# Fitting a helical minibinder to a DUF4369 domain

A binder at this site must satisfy two kinds of chemistry at once. The target presents strands rich in phenylalanine and valine, bordered by helices bearing arginine and lysine. The nonpolar surface offers area to bury, while any charged group covered along with it needs a partner in place of water. The target is a DUF4369 domain-containing protein from Bacteroidales, possibly a single domain of it, and the binder is an 87-residue helical miniprotein.

Target sequence: MKRFKISFLLIFATLAIGISTYAKDKNTTGPTKVYMFGFSASFNDSLIYITDIQAVDSVMIEPKTEFLVGRTAYGNQLQFFLADHKERPNTTCVVFFDKKLENLRKRYNKVMKRYKNSNATILKTLSQDEFRFESEINQVISE

Starting binder: DEIDRLFREAVKALFKRYGIDDEAARDKLAKLLKKEYEENGRPGSASLAEDILEILGPDNVAVALALIQAVDDGLSPEEFLKAVKEN

Folding the sequences together gives this model.
């Protein structure tokens, strides 16, 4: 258990070091609005956090693929919040996004149902009053 | 071909590392990542994260999120395989 925890941290550190392609991509559409929610799990227990759906008003989108530029940075916002305010320092956090609220609502409902109904997980929610995403546009377009 | 081999090998290494013994899920995941790479030059579509969660299931949620983070970071198939083997 402890050795798996250490290995996961090394995997994340290695992956973070290997990423450089975002910083130079200026072929993007934005700033634009998307809808987003965060999702968190841990290798150390069965506790999952999911945020409410939020609008983030100023993000950059790749025009051909419609990928969210800097997606990892938004996940890191949730990770830092859980570490600082929920005493959960070793979570893995990702975000789900869509330009259309209806589409993201459908994904949110599927994810909620899957993990709320699972005996493998304990699901908790974070309201917008507790946690809000902030635009990472300055990080994405820096340089 | 080379991309297919790299993704299959990377997913196989990932499954071995975390003790996931599900050959069908392994094959589905490797095909999904290859398809994303071929269509978009890298995995990262809005639906990809949901598909990864569905393939790996609730018992492997932490592994699924680690994979989603790796693909969100834009790793090539070679970089992904290297990262899994080194950790």
């Amino acid at each position: 258990m402890k050795r798996f925890k250490i290995s996961f941290l090394l995997i994340f550190a290695t992956l973070a070091i290997g990423i450089s392609t975002y910083a130079k991509d200026k072929n993007t559409t934005g700033p634009t609005k998307v809808y987003m929610f965060g999702f968190s799990a841990s290798f150390n227990d069965s506790l999952i956090y999911i945020t409410d759906i939020q609008a983030v008003d100023s993000v950059m989108i790749e025009p051909k693929t419609e990928f969210l530029v800097g997606r990892t940075a938004y996940g890191n916002q949730l990770q830092f919040f859980l570490a600082d305010h929920k005493e959960r320092p070793n979570t893995t956090c990702v975000v789900f996004f869509d330009k259309k609220l209806e589409n993201l609502r459908k994904r949110y409902n599927k994810v909620m149902k899957r993990y709320k109904n699972s005996n493998a997980t304990i699901l908790k929610t974070l309201s917008q009053d507790e946690f809000r995403f902030e635009s990472e546009i300055n990080q994405v377009i820096s340089e | 071909d080379e991309i297919d081999r790299l993704f299959r090998e990377a997913v196989k290494a990932l499954f071995k590392r975390y003790g996931i013994d599900d050959e069908a899920a392994r094959d589905k995941l490797a095909k999904l990542l290859k398809k994303e790479y071929e269509e978009n030059g890298r995995p990262g579509s809005a639906s990809l994260a949901e598909d990864i969660l569905e393939i790996l299931g609730p018992d492997n949620v932490a592994v699924a999120l680690a994979l989603i983070q790796a693909v969100d970071d834009g790793l090539s198939p070679e970089e992904f395989l290297k990262a899994v083997k080194e950790n």

All structures and binding outcomes here are computer predictions, not measurements. Each variant is built on the best design so far, called the incumbent, and compared with it. Edited residues always belong to the binder.

1. Changing Glu36 to Asp and Asn40 to Asp, both in helix 2, keeps predicted affinity near the incumbent's baseline. Asn40 lies against target Thr65 and Phe67, whereas Asp40 only grazes target Lys64, and Asp36 makes no steady contact. Binder Arg42 loses its salt bridge to target Glu62, and a hydrogen bond to target Arg71 passes from binder Gly44 to Ser45. This edge of the interface appears to tolerate some rearrangement. Neither edit is kept.

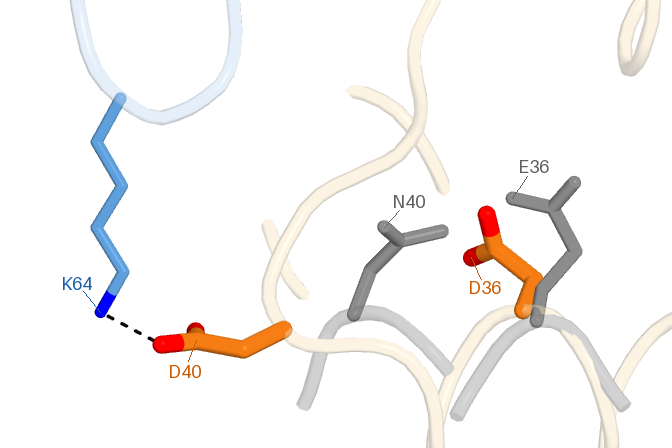
Asn40 to Asp and Glu36 to Asp near target Lys64, with the old binder laid onto the new pose, old side chains in gray, new ones in orange and target residues in blue. These views use one predicted model apiece and draw its polar contacts as dashes; some don't hold up in repeat predictions, and the text doesn't count them.

2. With Leu65 to Val in helix 4 and Leu75 to Lys in a loop, the modelled hold on the target is firmer. Val65 retains leucine's contacts with target Phe39, Ala41, Thr92 and Val94, giving up Ser40. The pose shifts, and binder Glu50 trades a salt bridge with target Arg107 for one with Arg114. The shorter side chain may seat the helix better on the strands, though Lys75, which has no steady target contact, could also contribute. Both edits are carried forward.

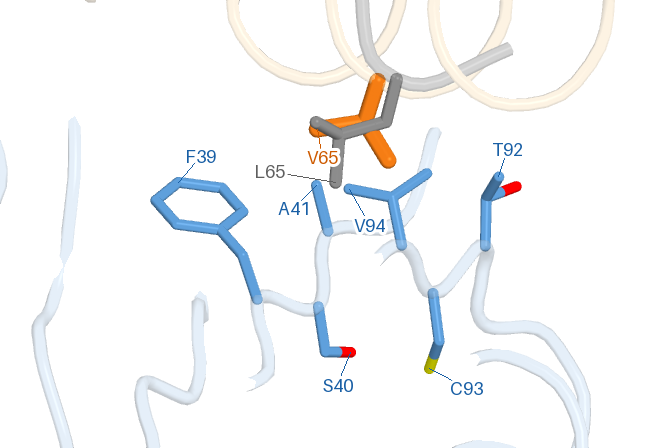
Leu65 to Val among target Phe39, Ala41, Thr92 and Val94.

3. Ala62 to Val with Ala66 to Ile, in helix 4, is predicted to make a far poorer binder than the incumbent. Both alanines rest against target Phe43, but the variant has no reliable pose from which to read new contacts. Plausibly, β-branched side chains crowd a close approach to the ring, and they also favor a helix less than alanine does. Both alanines stay.

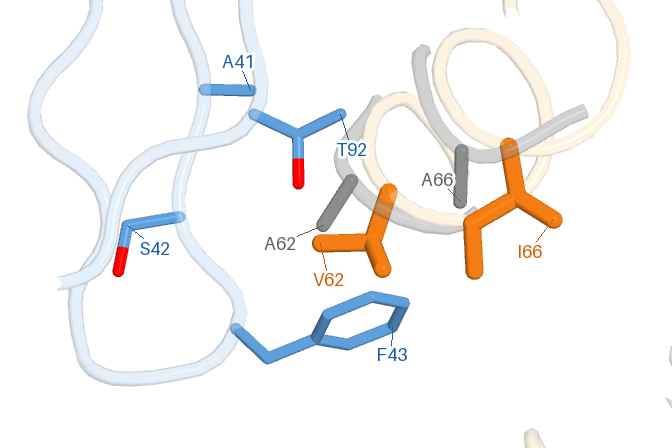
Ala62 to Val and Ala66 to Ile, laid onto the earlier design's pose beside target Ser42 and Phe43.

4. Under Ala46 to Gln in helix 3 and Ala70 to Ile in helix 4, the computed interaction is favored. Ala46 touches only target Phe97. Gln46 lies across Phe96 as well and hydrogen-bonds to the Phe97 backbone, while its own backbone bonds to target Arg107. An amide on a flexible stem suits a strand that exposes both rings and backbone. Position 70 makes no steady contact either way, so glutamine is the likelier, though unproven, source of the gain. Both edits join the incumbent.

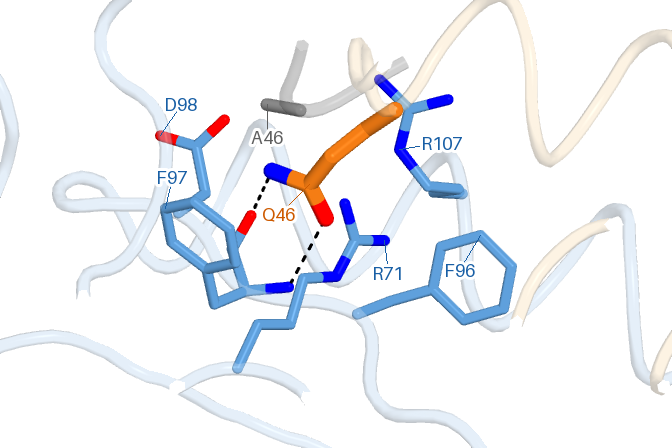
Ala46 to Gln beside target Phe96, Phe97 and Arg107.

5. The predicted effect of Ala62 to Met and Gln69 to Leu, both in helix 4, is a reduction in binding. Met62 spreads beyond target Phe43 to Ala41, Ser42 and Thr92, but binder Val63 and Ala66 lose touch with Phe43. Leu69 keeps glutamine's contacts with target Thr92 and Val94 yet cannot replace its hydrogen bond to the Cys93 backbone. Either crowding or the missing amide could be responsible. The incumbent stands.

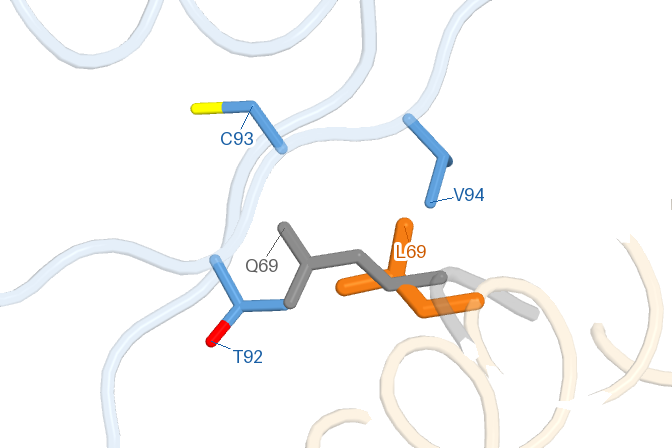
Gln69 to Leu beside target Thr92, Cys93 and Val94.

6. Changing Ala49 to Ser in helix 3 and Val63 to Ala in helix 4 raises predicted affinity. Ser49 preserves alanine's contact with target Phe96 and adds a hydrogen bond to target Arg71, supplying a polar partner with little extra bulk. Ala63 gives up valine's contact with target Phe43, and binder Gln69 loses its bond to target Cys93, so neither seems essential. The hydroxyl is an attractive explanation, but it is not tested alone. Both edits are kept.

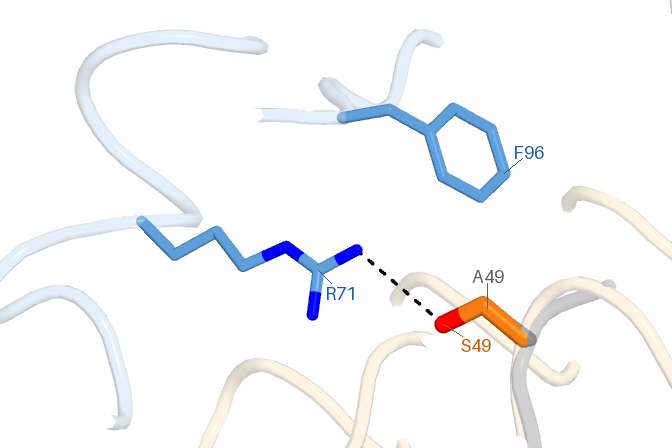
Ala49 to Ser with target Arg71 and Phe96.

7. With Gln46 to Arg and Gln69 to Glu, the modelled hold is looser than the incumbent's. Arg46 forms salt bridges with target Glu66 and Asp98, but surrenders glutamine's contact with Phe96 and its hydrogen bonds to Phe97 and Arg107. Glu69 still touches target Thr92, now with a charge and no salt bridge to offset it. Exposed ion pairs may be poor payment for a close fit along the strand. Both glutamines remain.

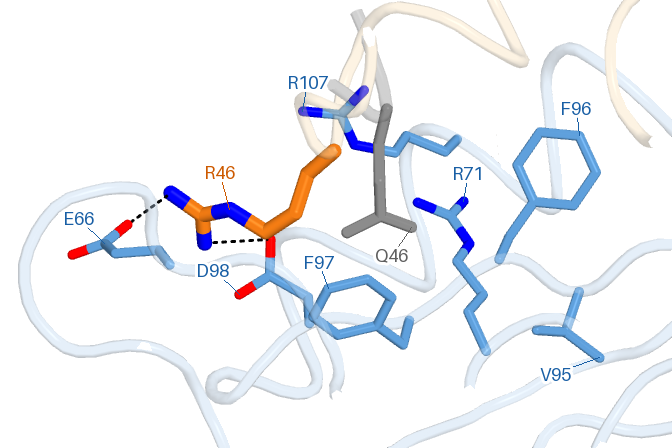
Gln46 to Arg among target Glu66, Phe96, Phe97, Asp98 and Arg107.

8. Arg42 to His, in the loop before helix 3, with Glu50 to Leu in that helix is expected to give a much poorer binder. His42 still meets target Phe67 but loses the salt bridge to Glu62. Leu50 finds target Phe96 and Arg107 while abandoning glutamate's salt bridges to Lys110 and Arg114. Nonpolar contact apparently cannot replace charge pairing here, although the two edits' costs are not separable. Both are discarded.

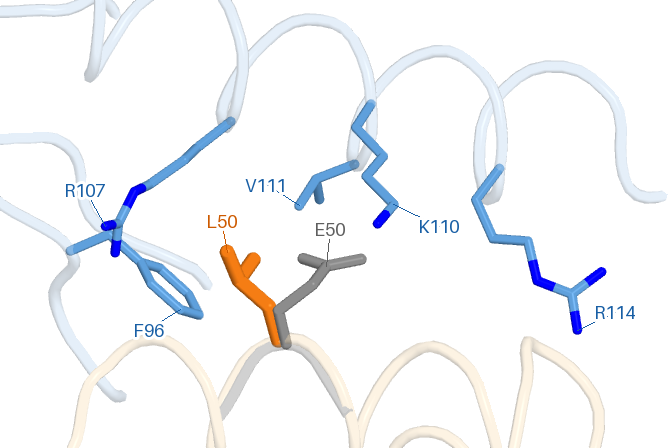
Glu50 to Leu near target Phe96, Arg107, Lys110 and Arg114.

9. Under Arg42 to His combined with Asp72 to Gln in helix 4, the predicted interaction is strongly disfavored. His42 again lacks the salt bridge to target Glu62. Gln72 stays against target Arg71 and hydrogen-bonds to Thr72, but a neutral amide cannot form aspartate's ion pair with the arginine. Losing charge pairs in separate parts of the interface probably compounds the cost. The incumbent is unchanged.

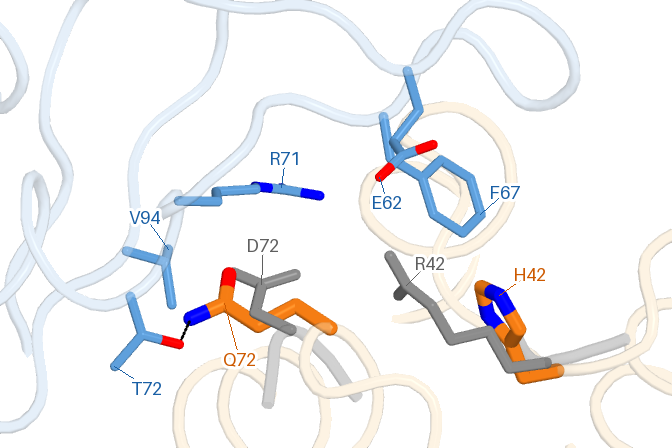
Asp72 to Gln and Arg42 to His with target Glu62, Phe67, Arg71 and Thr72.

10. The computed effect of Val11 to Ile in helix 1, together with Asp72 to Gln, is a reduction in binding. Neither residue at position 11 holds a target contact. Gln72 hydrogen-bonds to target Arg71 and Thr72 in place of the salt bridge, and binder Glu50 switches from target Arg114 to Arg107. The new hydrogen bonds seem an inadequate substitute for aspartate. Neither edit is adopted.

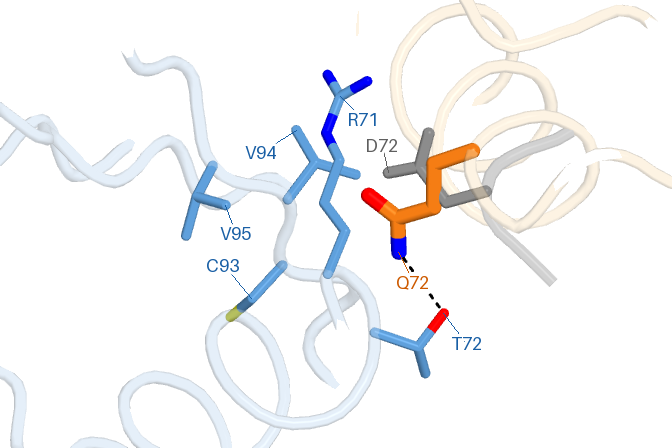
Asp72 to Gln beside target Arg71 and Thr72.

11. Changing Ile3 to Pro in helix 1, again with Asp72 to Gln, lowers predicted affinity. Position 3 is outside the interface, though proline could disturb its helix. Gln72 makes the same hydrogen bonds as in the previous variant, and binder Asn40 again loses target Phe67. A repeated decline with different noncontacting companions points toward the loss of Asp72. The incumbent stays.

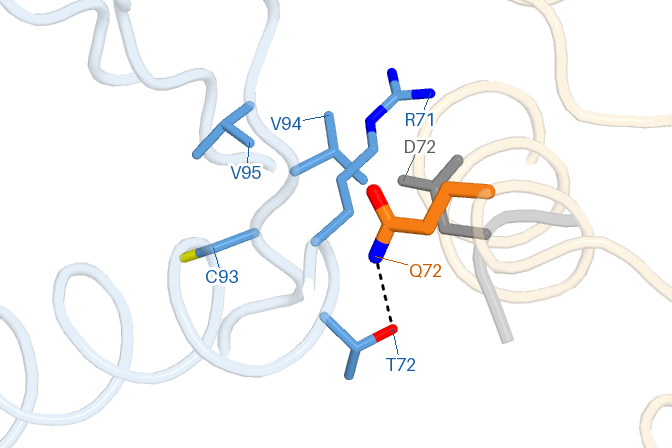
Asp72 to Gln with target Arg71, Thr72 and Val94.

12. With Ser47 to Gly in helix 3 and Ala62 to Thr, the modelled hold is looser. Position 47 only brushes target Arg107 in either form. Thr62 keeps target Phe43 and adds a hydrogen bond to the Ser42 backbone, so the contacts do not explain the decline. Glycine may loosen its helix, or threonine may be too large, as valine and methionine may have been. Neither edit is kept.

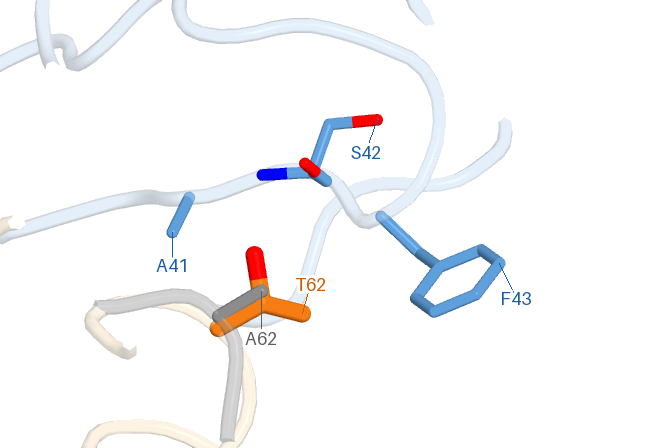
Ala62 to Thr beside target Ala41, Ser42 and Phe43.

13. Glu50 to Leu with Asp72 to Gln is predicted to be a far poorer binder than the incumbent. The salt bridges to target Lys110, Arg114 and Arg71 disappear. Leu50 meets target Phe96 and Arg107, and binder Leu53 gains target Phe39, Val111 and Tyr115, without rescuing the design. The decline exceeds those seen when Gln72 has a noncontacting companion, suggesting that Glu50 matters in its own right. Both acids are retained.

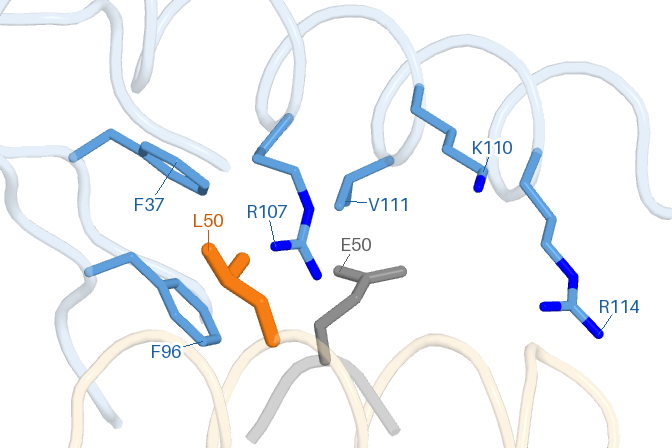
Glu50 to Leu among target Phe96, Arg107, Lys110 and Arg114.

14. Under Tyr37 to Phe in helix 2 and Gly44 to Glu in the following loop, the computed interaction is strongly disfavored. The Gly44 backbone hydrogen-bonds to target Arg71, whereas Glu44 makes no steady contact. Position 37 has none before or after. Since variant 1 loses the same bond without evident cost, the cause may be internal: the loop may need glycine's conformational freedom or tyrosine's hydroxyl. Both edits are dropped.

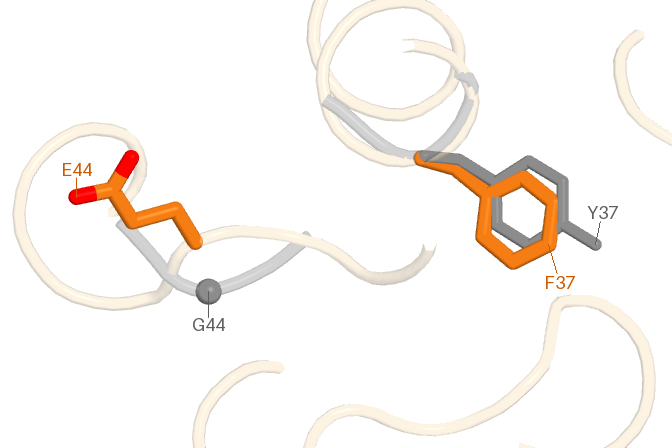
Gly44 to Glu and Tyr37 to Phe, with the old binder laid onto the new pose and no target residue near enough to draw.

15. The predicted effect of Leu53 to Phe and Glu54 to Met, in helix 3, is a large reduction in binding. Phe53 leaves target Phe96 for Phe39, Ala41 and Val94. Met54 lies along target Lys110, Val111 and Arg114, where glutamate only skims the basic residues. The pose shifts, and binder Asn40, Arg42 and Gly44 lose their links to target Phe67, Glu62 and Arg71, respectively. Added bulk may lever the binder out of register. The incumbent stands.

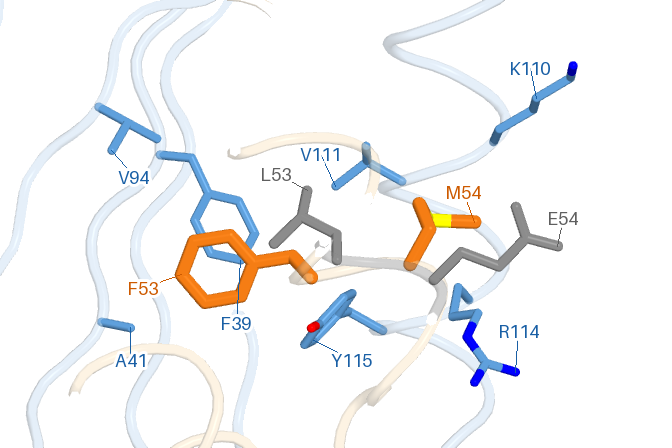
Leu53 to Phe and Glu54 to Met with target Phe39, Val94, Lys110, Val111 and Arg114.

16. Changing Pro43 to Arg and Ser45 to Ala, in the loop before helix 3, sharply lowers predicted affinity. Both original residues only graze the target near Phe67. Arg43 makes no steady contact, and Ala45 remains marginal. Yet the pose moves, binder Arg42 loses target Glu62 and Phe67, and binder Asn40 loses Phe67 too. Proline's rigidity or serine's hydroxyl may organize the loop for its neighbors. Neither edit is kept.

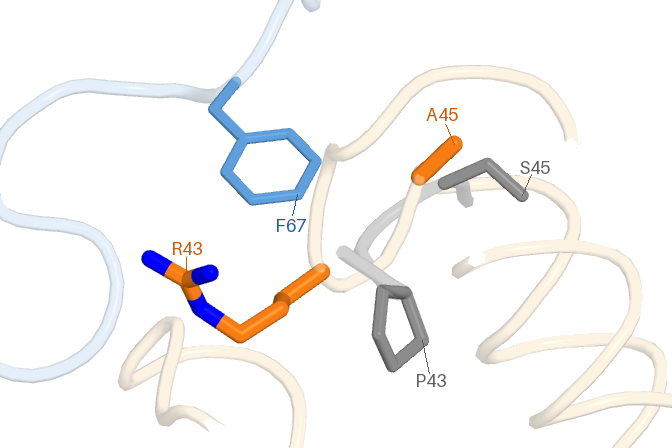
Ser45 to Ala and Pro43 to Arg near target Phe67, with the old binder laid onto the new pose.

17. With Ile68 to Met and Asp72 to Glu, both in helix 4, the modelled hold is looser. Met68 adds target Phe96 to isoleucine's Val94 contact. Glu72 preserves the salt bridge to target Arg71 and reaches the Val95 backbone. However, binder Ser49 loses its hydrogen bond to Arg71, and binder Glu50 exchanges target Arg114 for Arg107. The longer side chains may disturb the arrangement around Arg71, so the charge alone seems insufficient. Both edits are set aside.

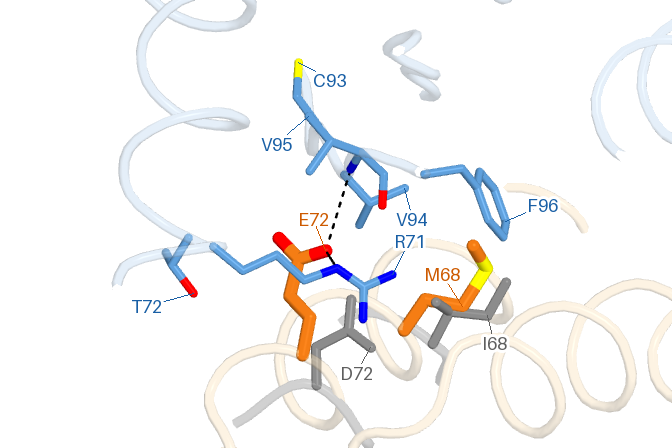
Asp72 to Glu and Ile68 to Met with target Arg71, Val94, Val95 and Phe96.

The best design overall is variant 6, which carries Ala46 to Gln, Ala49 to Ser, Val63 to Ala, Leu65 to Val, Ala70 to Ile and Leu75 to Lys. It is predicted to bind far better than the starting design, and its interface is modelled with confidence.

Final binder: DEIDRLFREAVKALFKRYGIDDEAARDKLAKLLKKEYEENGRPGSQSLSEDILEILGPDNVAAAVALIQIVDDGKSPEEFLKAVKEN

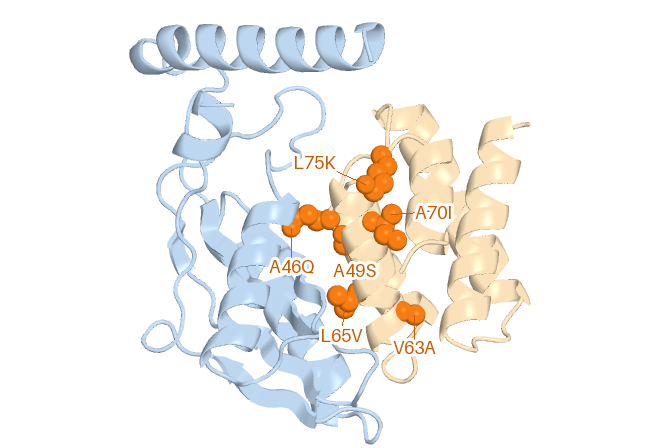
The final complex, with the target in pale blue, the binder in pale orange and side chains that differ from the start as orange spheres.

The predictions favor a compact nonpolar center. Binder Val61, Val65 and Ile68 cover the target strands around Phe39, Ala41 and Val94, Leu53 meets target Phe96, and Pro58 lies against target Tyr115. Binder Tyr18 and Ala62 meet target Phe43, and every variant with a larger residue at position 62 fares worse.

Around this center, the predictions favor polar groups of suitable reach: Gln46 for the target Phe97 backbone, Ser49 and Asp72 for target Arg71, Glu50 for target Lys110 and Arg114, and Arg42 for target Glu62. Because the edits come in pairs, these individual roles remain inferences. The results argue against neutralizing Glu50 or Asp72, adding bulk to the center, or replacing the Pro43, Gly44 and Ser45 loop residues, even when the new side chain gains contacts of its own.